Editing a minibinder against an EthD domain-containing protein

The target is an EthD domain-containing protein from Alphaproteobacteria.

Target sequence: MFKAIILLKRRDDLPEAQFRDWWLSGHAPLVRQLPGLRKAVFNLLHEAPYDGVSELWFDSQADFEAAYATEAGKAVAADTLAHVSARIRMLAEEHVIVGA

Starting binder sequence: QKLSSEERRRLRDEQQEFFQKIQRKLIKSKNVEELKKAYKEFEKELKNFKGLIGSASWKLEVEDYKAFAEVKLEKLKKKEAKKR

Backbone model:
């Protein structure tokens, strides 16, 4: 299983409540359209230098890259970059220490 | 590739700073002319960047910022057409 971790910092001109509304109501529907996406979790951060962390699971790195190459993926990327002052995307190798 | 951990971190930081600069220029662009100028600078700098070029991460970042510019350009074109 492949995971992308994405840190988001809201724009200075976007109040925290508006960032939350955009991310959870406006942006999340776009993310649901990504082909090959197995699971997605949006984490609202509190008392942190960033405002949100998303976690996206795919079967492989190639599947993640292919998803973002589609029109749906381009829409997700464009929408994100229009609403944040920083987007840091990390490609992760997940190692489960305690399974559920 | 035999880059040290320190060298890879430095190049990754340079890559991140590069894209953050482009994002700011695209966000600041308020009309079609400014956006086209910012995008032309982006394409020129892409050709000259020597960091982690060719990695899957690099290619994906490039495509993401191109998509943002294209969506914004279409929005600005429509906005300018309505003003006429």
């Amino acid at each position: 299983m492949f995971k992308a971790i994405i840190l988001l910092k809201r724009r200075d001109d976007l109040p925290e409540a508006q960032f939350r509304d955009w991310w959870l109501s406006g942006h999340a529907p776009l993310v649901r359209q990504l082909p090959g996406l197995r699971k997605a979790v949006f984490n609202l951060l509190h008392e942190a230098p960033y405002d949100g962390v998303s976690e996206l699971w795919f079967d492989s790195q190639a599947d993640f890259e292919a998803a973002y190459a589609t029109e749906a993926g381009k829409a997700v990327a464009a929408d994100t970059l229009a609403h944040v002052s920083a987007r840091i995307r990390m490609l992760a190798e997940e190692h489960v220490i305690v399974g559920a | 590739q035999k880059l040290s951990s320190e060298e890879r971190r430095r190049l990754r930081d340079e890559q991140q700073e590069f894209f953050q600069k482009i994002q700011r220029k695209l966000i600041k662009s308020k009309n079609v002319e400014e956006l086209k100028k910012a995008y032309k600078e982006f394409e020129k700098e892409l050709k000259n960047f020597k960091g982690l070029i060719g990695s899957a991460s690099w290619k994906l970042e490039v495509e993401d910022y191109k998509a943002f510019a294209e969506v914004k350009l279409e929005k600005l074109k429509k906005k300018e057409a309505k003003k006429r």

All structures and binding outcomes described here are computed predictions, not measurements.

The first candidate carries I27Y + S57Q + L60F. Next to the template, the best design so far, it is predicted to bind far worse. The binder's Tyr27 and Gln57 gain hydrogen bonds to the target's Arg11 and Arg89 backbone, respectively. However, where Leu60 lay against target Phe64, Tyr68 and Arg89, the larger Phe60 meets Gln61, Phe64, Glu65 and Leu91, and binder Glu61 loses its salt bridge to Arg89. These changes may outweigh the new bonds, and the edits are dropped.

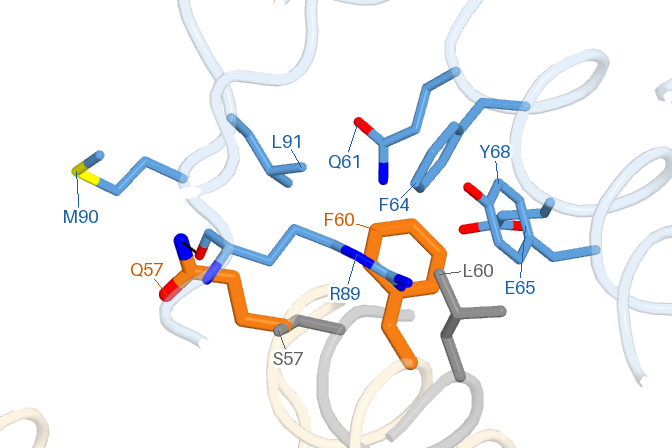
L60F and S57Q near target Phe64, Tyr68 and Arg89, with old side chains gray, new ones orange and target residues blue. Only one of the repeated predictions is pictured each time, with dashes for its possible hydrogen bonds; the text goes by what most predictions agree on, which may be fewer bonds.

The I27G + E61V + A67S candidate, modelled in complex with the target, is seemingly a far weaker binder. Glu61, on binder helix 3, pairs with Arg87 and Arg89 on a target strand, and uncharged valine forfeits those salt bridges. Gly27 gives up isoleucine's faint contacts, and Ser67 only grazes target Lys74, against which alanine rested. The lost charge is a plausible cause, though it is not isolated.

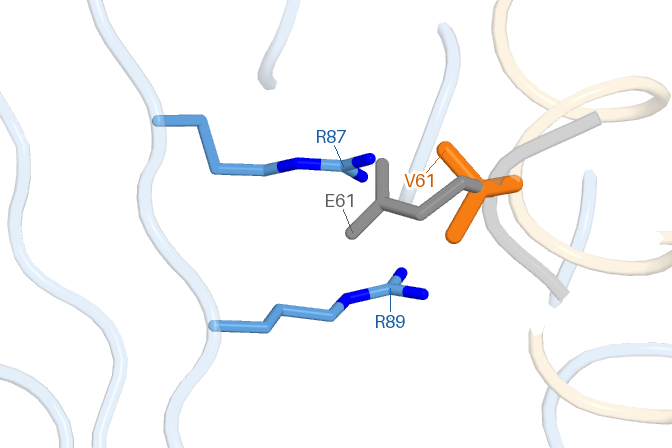
E61V beside target Arg87 and Arg89.

For the binder carrying F68I, predicted association is strongly disfavored relative to the template. Phe68, on binder helix 3, covers Ala78, Leu81 and Ala82, a nonpolar patch on a target helix. With isoleucine, no reliable binding arrangement emerges, suggesting that a shorter, branched side chain cannot replace the broad ring, however hydrophobic it is.

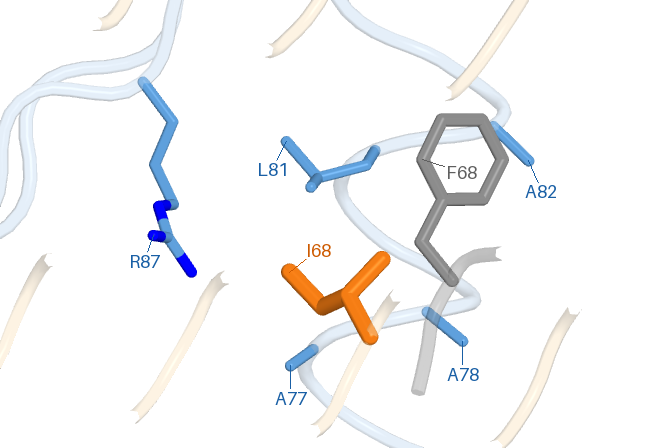
F68I with target Ala78, Leu81 and Ala82.

The consequence of I27R + L60V + F68E for modelled complex formation is a large loss. The binder's placement becomes too uncertain to assign contacts. In principle, binder Arg27 brings a like charge near target Arg11, Val60 offers less surface than leucine, and Glu68 puts a charge where the ring covered nonpolar residues. Any of these could contribute.

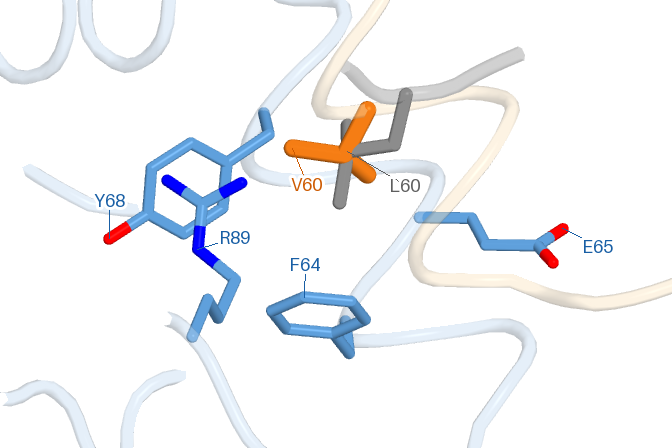
L60V near target Phe64, Glu65, Tyr68 and Arg89.

Predicted affinity following F68Y turns out lower. The binder's Tyr68 touches the same target residues as phenylalanine, Ala78, Leu81 and Ala82, so the contacts do not explain the decline. The added hydroxyl may be poorly accommodated on this nonpolar surface, although keeping the ring costs less than exchanging it for isoleucine.

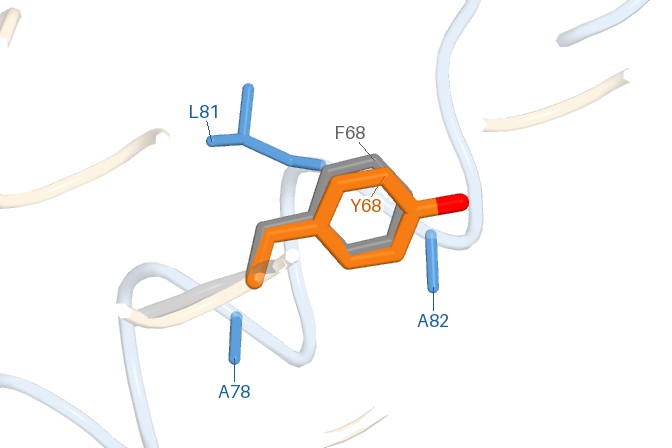
F68Y against target Ala78, Leu81 and Ala82.

Computed affinity for the target after E61D is improved. The binder's Asp61 keeps glutamate's salt bridges to target Arg87 and Arg89 with a side chain one methylene shorter. Elsewhere, binder Arg12 gains a hydrogen bond to the Arg89 backbone, and Leu60 reaches target Glu65. The shorter acid may let the binder settle more closely against the strand. This candidate becomes the template.

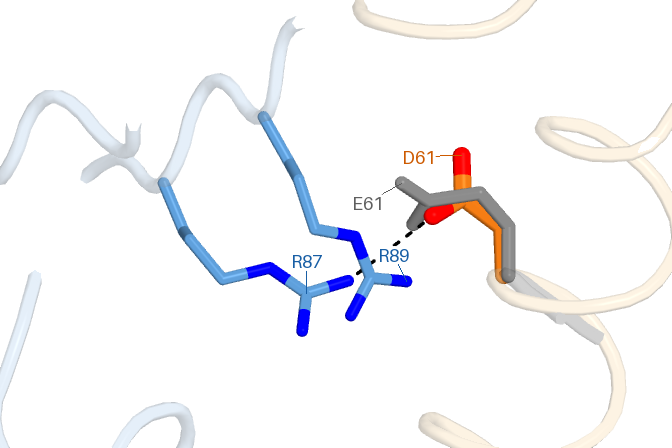
E61D facing target Arg87 and Arg89.

Next to the new template, D61S + F68Q + V71F is predicted to bind far worse, and its position on the target is unresolved. The edits remove the binder's charge opposite target Arg87 and Arg89, replace its ring with a polar amide, and add bulk where Val71 met target Ala78. Their effects cannot be separated.

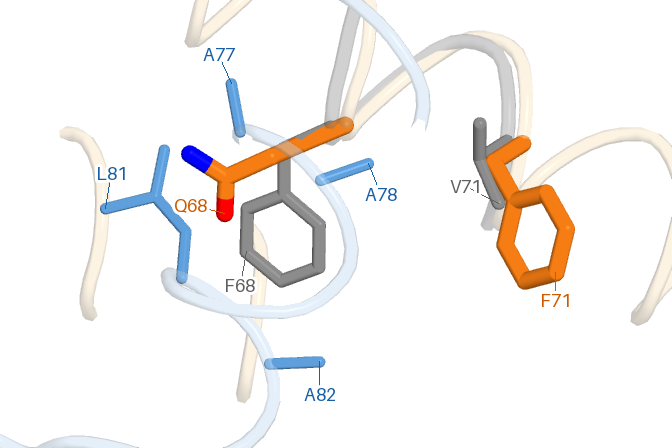
F68Q and V71F, laid onto the earlier design's pose, near target Ala78, Leu81 and Ala82.

F68I, now modelled on the template containing Asp61, again gives a seemingly far weaker binder. No dependable complex is obtained, so the shorter acid evidently does not compensate for losing the binder's ring over target Ala78, Leu81 and Ala82.

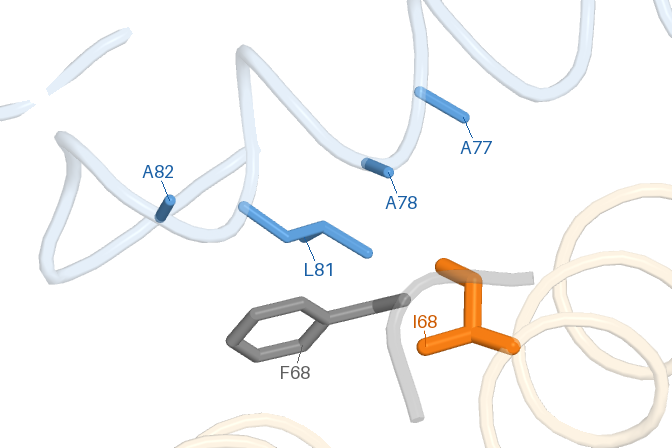
F68I beside target Ala77, Ala78, Leu81 and Ala82.

For the binder carrying Y65D, computed association is strongly disfavored. Tyr65, on binder helix 3, rests on target Leu81, which the short, charged aspartate scarcely reaches. Helix 1 contacts also change: binder Arg12 and Gln16 lose their hydrogen bonds to the backbone of target Arg89 and Arg87, despite a new bond from Gln20 to Arg87. Covering Leu81 may therefore help to position the whole binder.

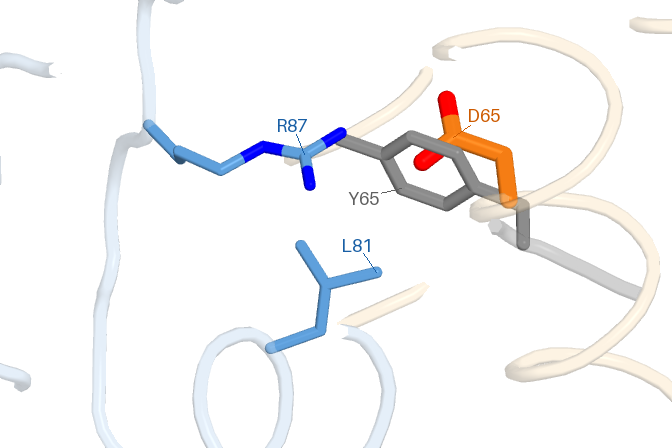
Y65D near target Leu81 and Arg87.

D64Y brings a large predicted loss in complex formation. The binder's Asp64 forms salt bridges with target Arg87 and Arg89. Tyrosine hydrogen-bonds to Arg87 and extends its contacts to target Tyr68 and Leu81, but it carries no charge. Binder Asp61 also loses its bridge to Arg87, and Arg12 its backbone bond. Extra surface appears to be a poor exchange for charge pairing here.

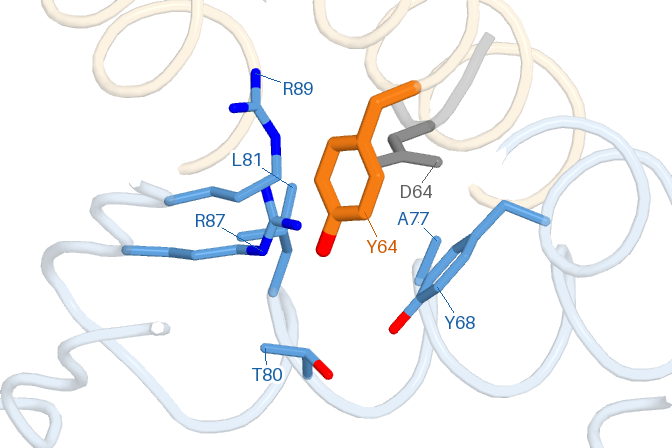
D64Y among target Tyr68, Ala77, Leu81, Arg87 and Arg89.

Predicted affinity following Q23M + A67F turns out much lower. Gln23, on binder helix 1, hydrogen-bonds to the backbone of target Leu81 and Val84, whereas methionine merely lies against Leu81 and Ala86. Binder Phe67 keeps alanine's contact with target Lys74 and reaches Ala78, which Phe68 no longer touches. Both the lost bonds and competition between neighboring rings are possible causes.

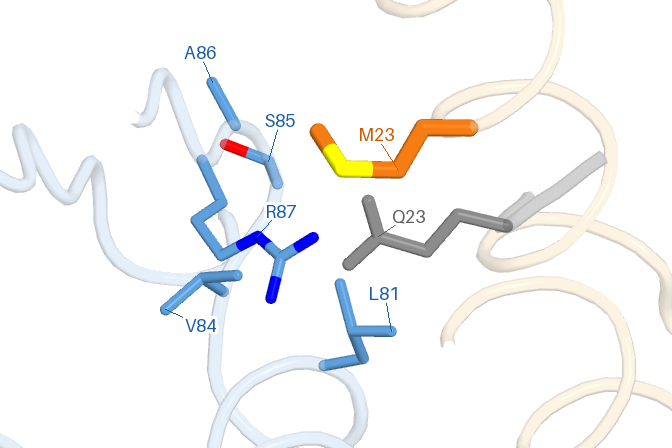
Q23M near target Leu81, Val84 and Ala86.

Modelled affinity after R12E + Q23L + D61Y is greatly reduced. The binder's Glu12 loses arginine's bond to the target Arg89 backbone, and Leu23 trades glutamine's hydrogen bonds for nonpolar contact with target Leu81, Val84 and Ser85. Binder Tyr61 bonds to the Arg89 backbone but gives up the salt bridges. The combined loss of polar anchors probably matters more than these replacements.

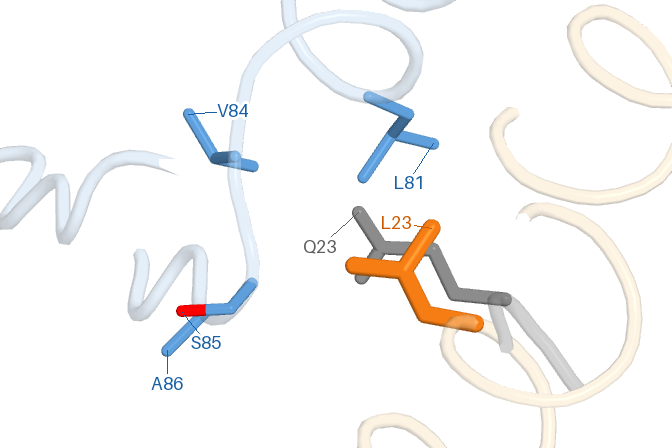
Q23L beside target Leu81, Val84 and Ser85.

Next to the template, Q16N + Q20L is expected to bind worse. Gln16, on binder helix 1, bonds to the target Arg87 backbone and touches Ile88, while the shorter asparagine makes no lasting contact. Binder Leu20 sits more firmly on target Ala86 than glutamine did, but Arg12 loses its backbone bond. Helix 1 seems less well attached to the strand overall.

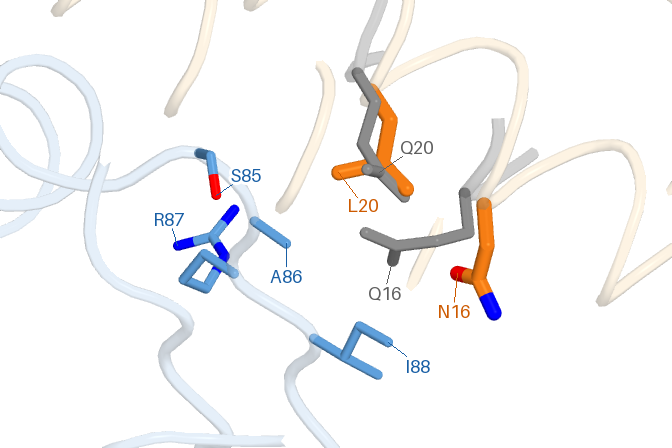
Q20L and Q16N along target Ser85, Ala86, Arg87 and Ile88.

The Q16D + K59R + V71I candidate, modelled with the target, is seemingly a stronger binder. On binder helix 3, Arg59 forms a salt bridge with target Glu65, where lysine had no stable partner, and Ile71 keeps valine's contact with target Ala78 using a slightly larger side chain. Binder Asp16 loses the Arg87 backbone bond and only brushes Ile88, so that bond is apparently dispensable. The new salt bridge is an attractive explanation but is not tested alone. All three edits enter the template.

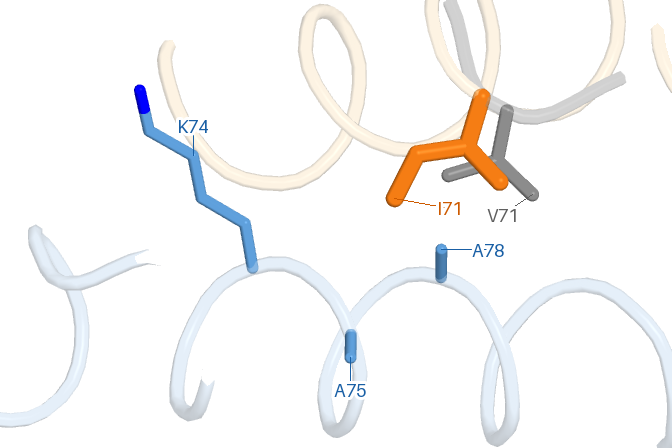
V71I near target Lys74, Ala75 and Ala78.

For the binder carrying Q23L + Y65M + F68I, predicted association is strongly disfavored. All three positions border target Leu81. Binder Leu23 touches it without glutamine's hydrogen bonds, Met65 hardly reaches it, and Ile68 contacts Ala78 and Leu81 but misses Ala82. The result agrees with the earlier cost of F68I, although the other edits may add to it.

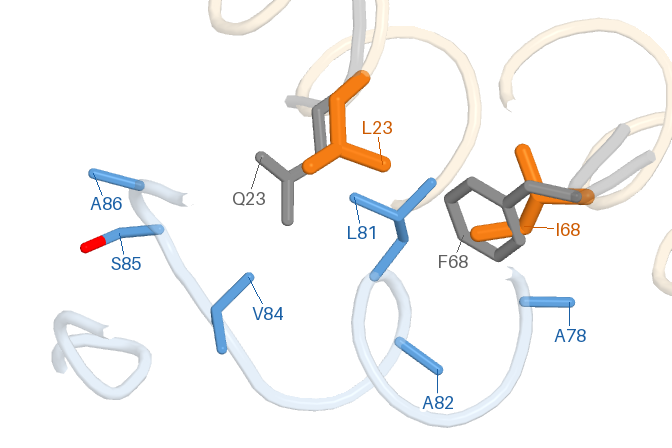
F68I and Q23L around target Ala78, Leu81, Ala82 and Val84.

The consequence of Q23V + I27N for modelled complex formation is a gain. The binder's Val23 gives up glutamine's hydrogen bonds and nestles against target Leu81 and Ser85. One helical turn away, Asn27 keeps isoleucine's contact with target Arg11, adds Ala82 and hydrogen-bonds to the Leu81 backbone. Asparagine thus seems to take over part of glutamine's role, a compensation absent from the Met23 and Leu23 candidates. Neither edit is assessed alone, and both are carried into the template.

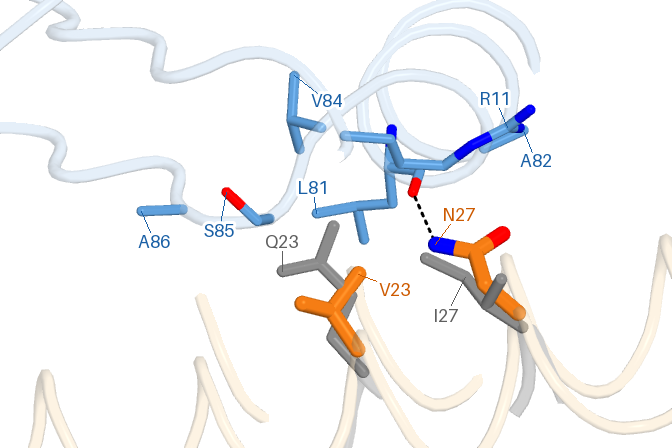
Q23V and I27N near target Arg11, Leu81, Ala82 and Ser85.

Predicted affinity following N27V + I71E turns out much lower. The binder's Val27 still touches target Arg11 but loses Ala82 and the bond to the Leu81 backbone. Binder Glu71 makes only glancing contact with target Ala78, a nonpolar partner with little to offer a carboxylate. Either change could account for the decline.

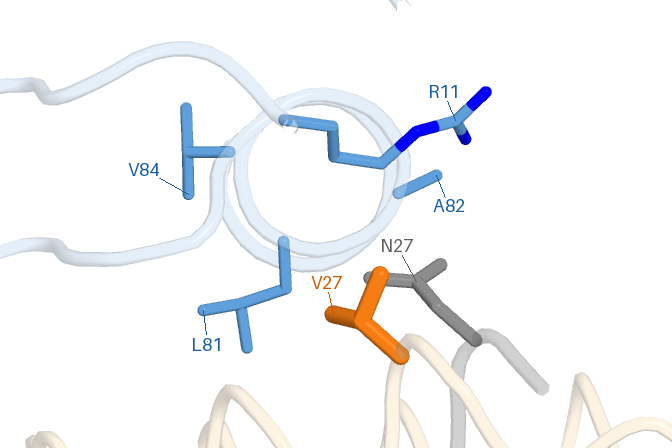
N27V beside target Arg11, Leu81 and Ala82.

Computed affinity after R24Q is essentially unchanged. Arg24, on binder helix 1, only skims target Ser85, whereas glutamine lies against it and hydrogen-bonds to its backbone. The added contact brings no evident benefit, perhaps because it merely replaces bonds to water, and the template is retained.

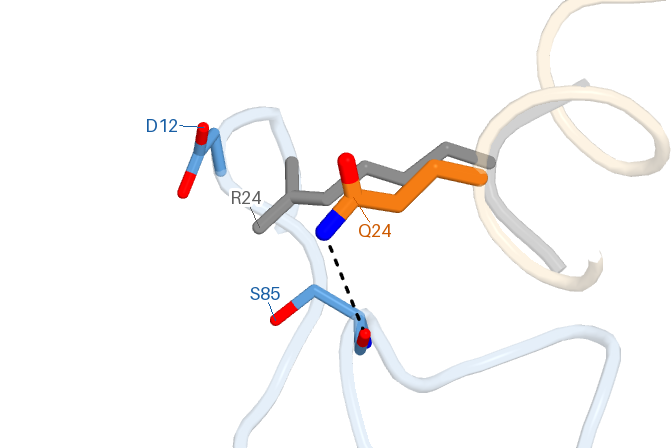
R24Q near target Asp12 and Ser85.

The best design overall carries Q16D + Q23V + I27N + K59R + E61D + V71I. It is predicted to bind far better than the starting design, and its interface is modelled with confidence.

Final binder sequence: QKLSSEERRRLRDEQDEFFQKIVRKLNKSKNVEELKKAYKEFEKELKNFKGLIGSASWRLDVEDYKAFAEIKLEKLKKKEAKKR

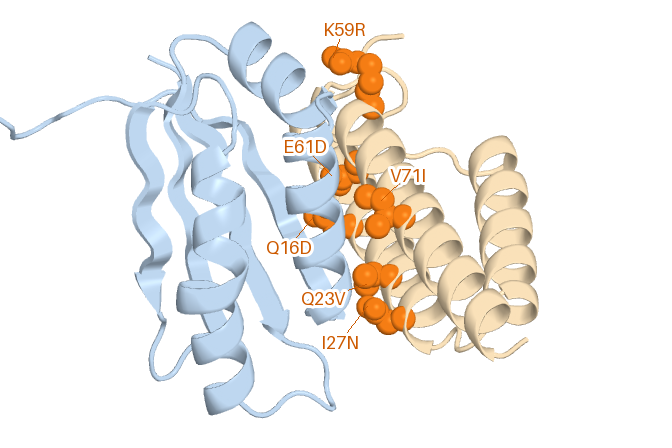
The final complex, with the target pale blue, the binder pale orange and side chains that differ from the start as orange spheres.

The predictions favor a binder that meets the target's Arg87 and Arg89 with acids and covers the neighboring helix with uncharged, well-fitted side chains. On binder helix 3, this means aspartate at positions 61 and 64 for the arginines, phenylalanine at 68 over target Ala78, Leu81 and Ala82, and tyrosine at 65 against Leu81. Single edits support each of these choices. Evidence from combined edits more tentatively favors Arg59 opposite target Glu65, Leu60 against target Phe64, a small Ala67 beside target Lys74 and an aliphatic Ile71 over target Ala78.

On binder helix 1, the predictions favor Val23 together with Asn27, which combines nonpolar contact with a hydrogen bond to the target's Leu81 backbone. Binder Arg12 bonds to the target's Arg89 backbone, while position 24 accepts arginine or glutamine. The changes to avoid are removing either acid, replacing Phe68 even with tyrosine, and placing charge against the nonpolar patch. Additional hydrogen bonds or bulkier side chains do not reliably improve predicted binding, particularly when they come at the expense of the salt bridges.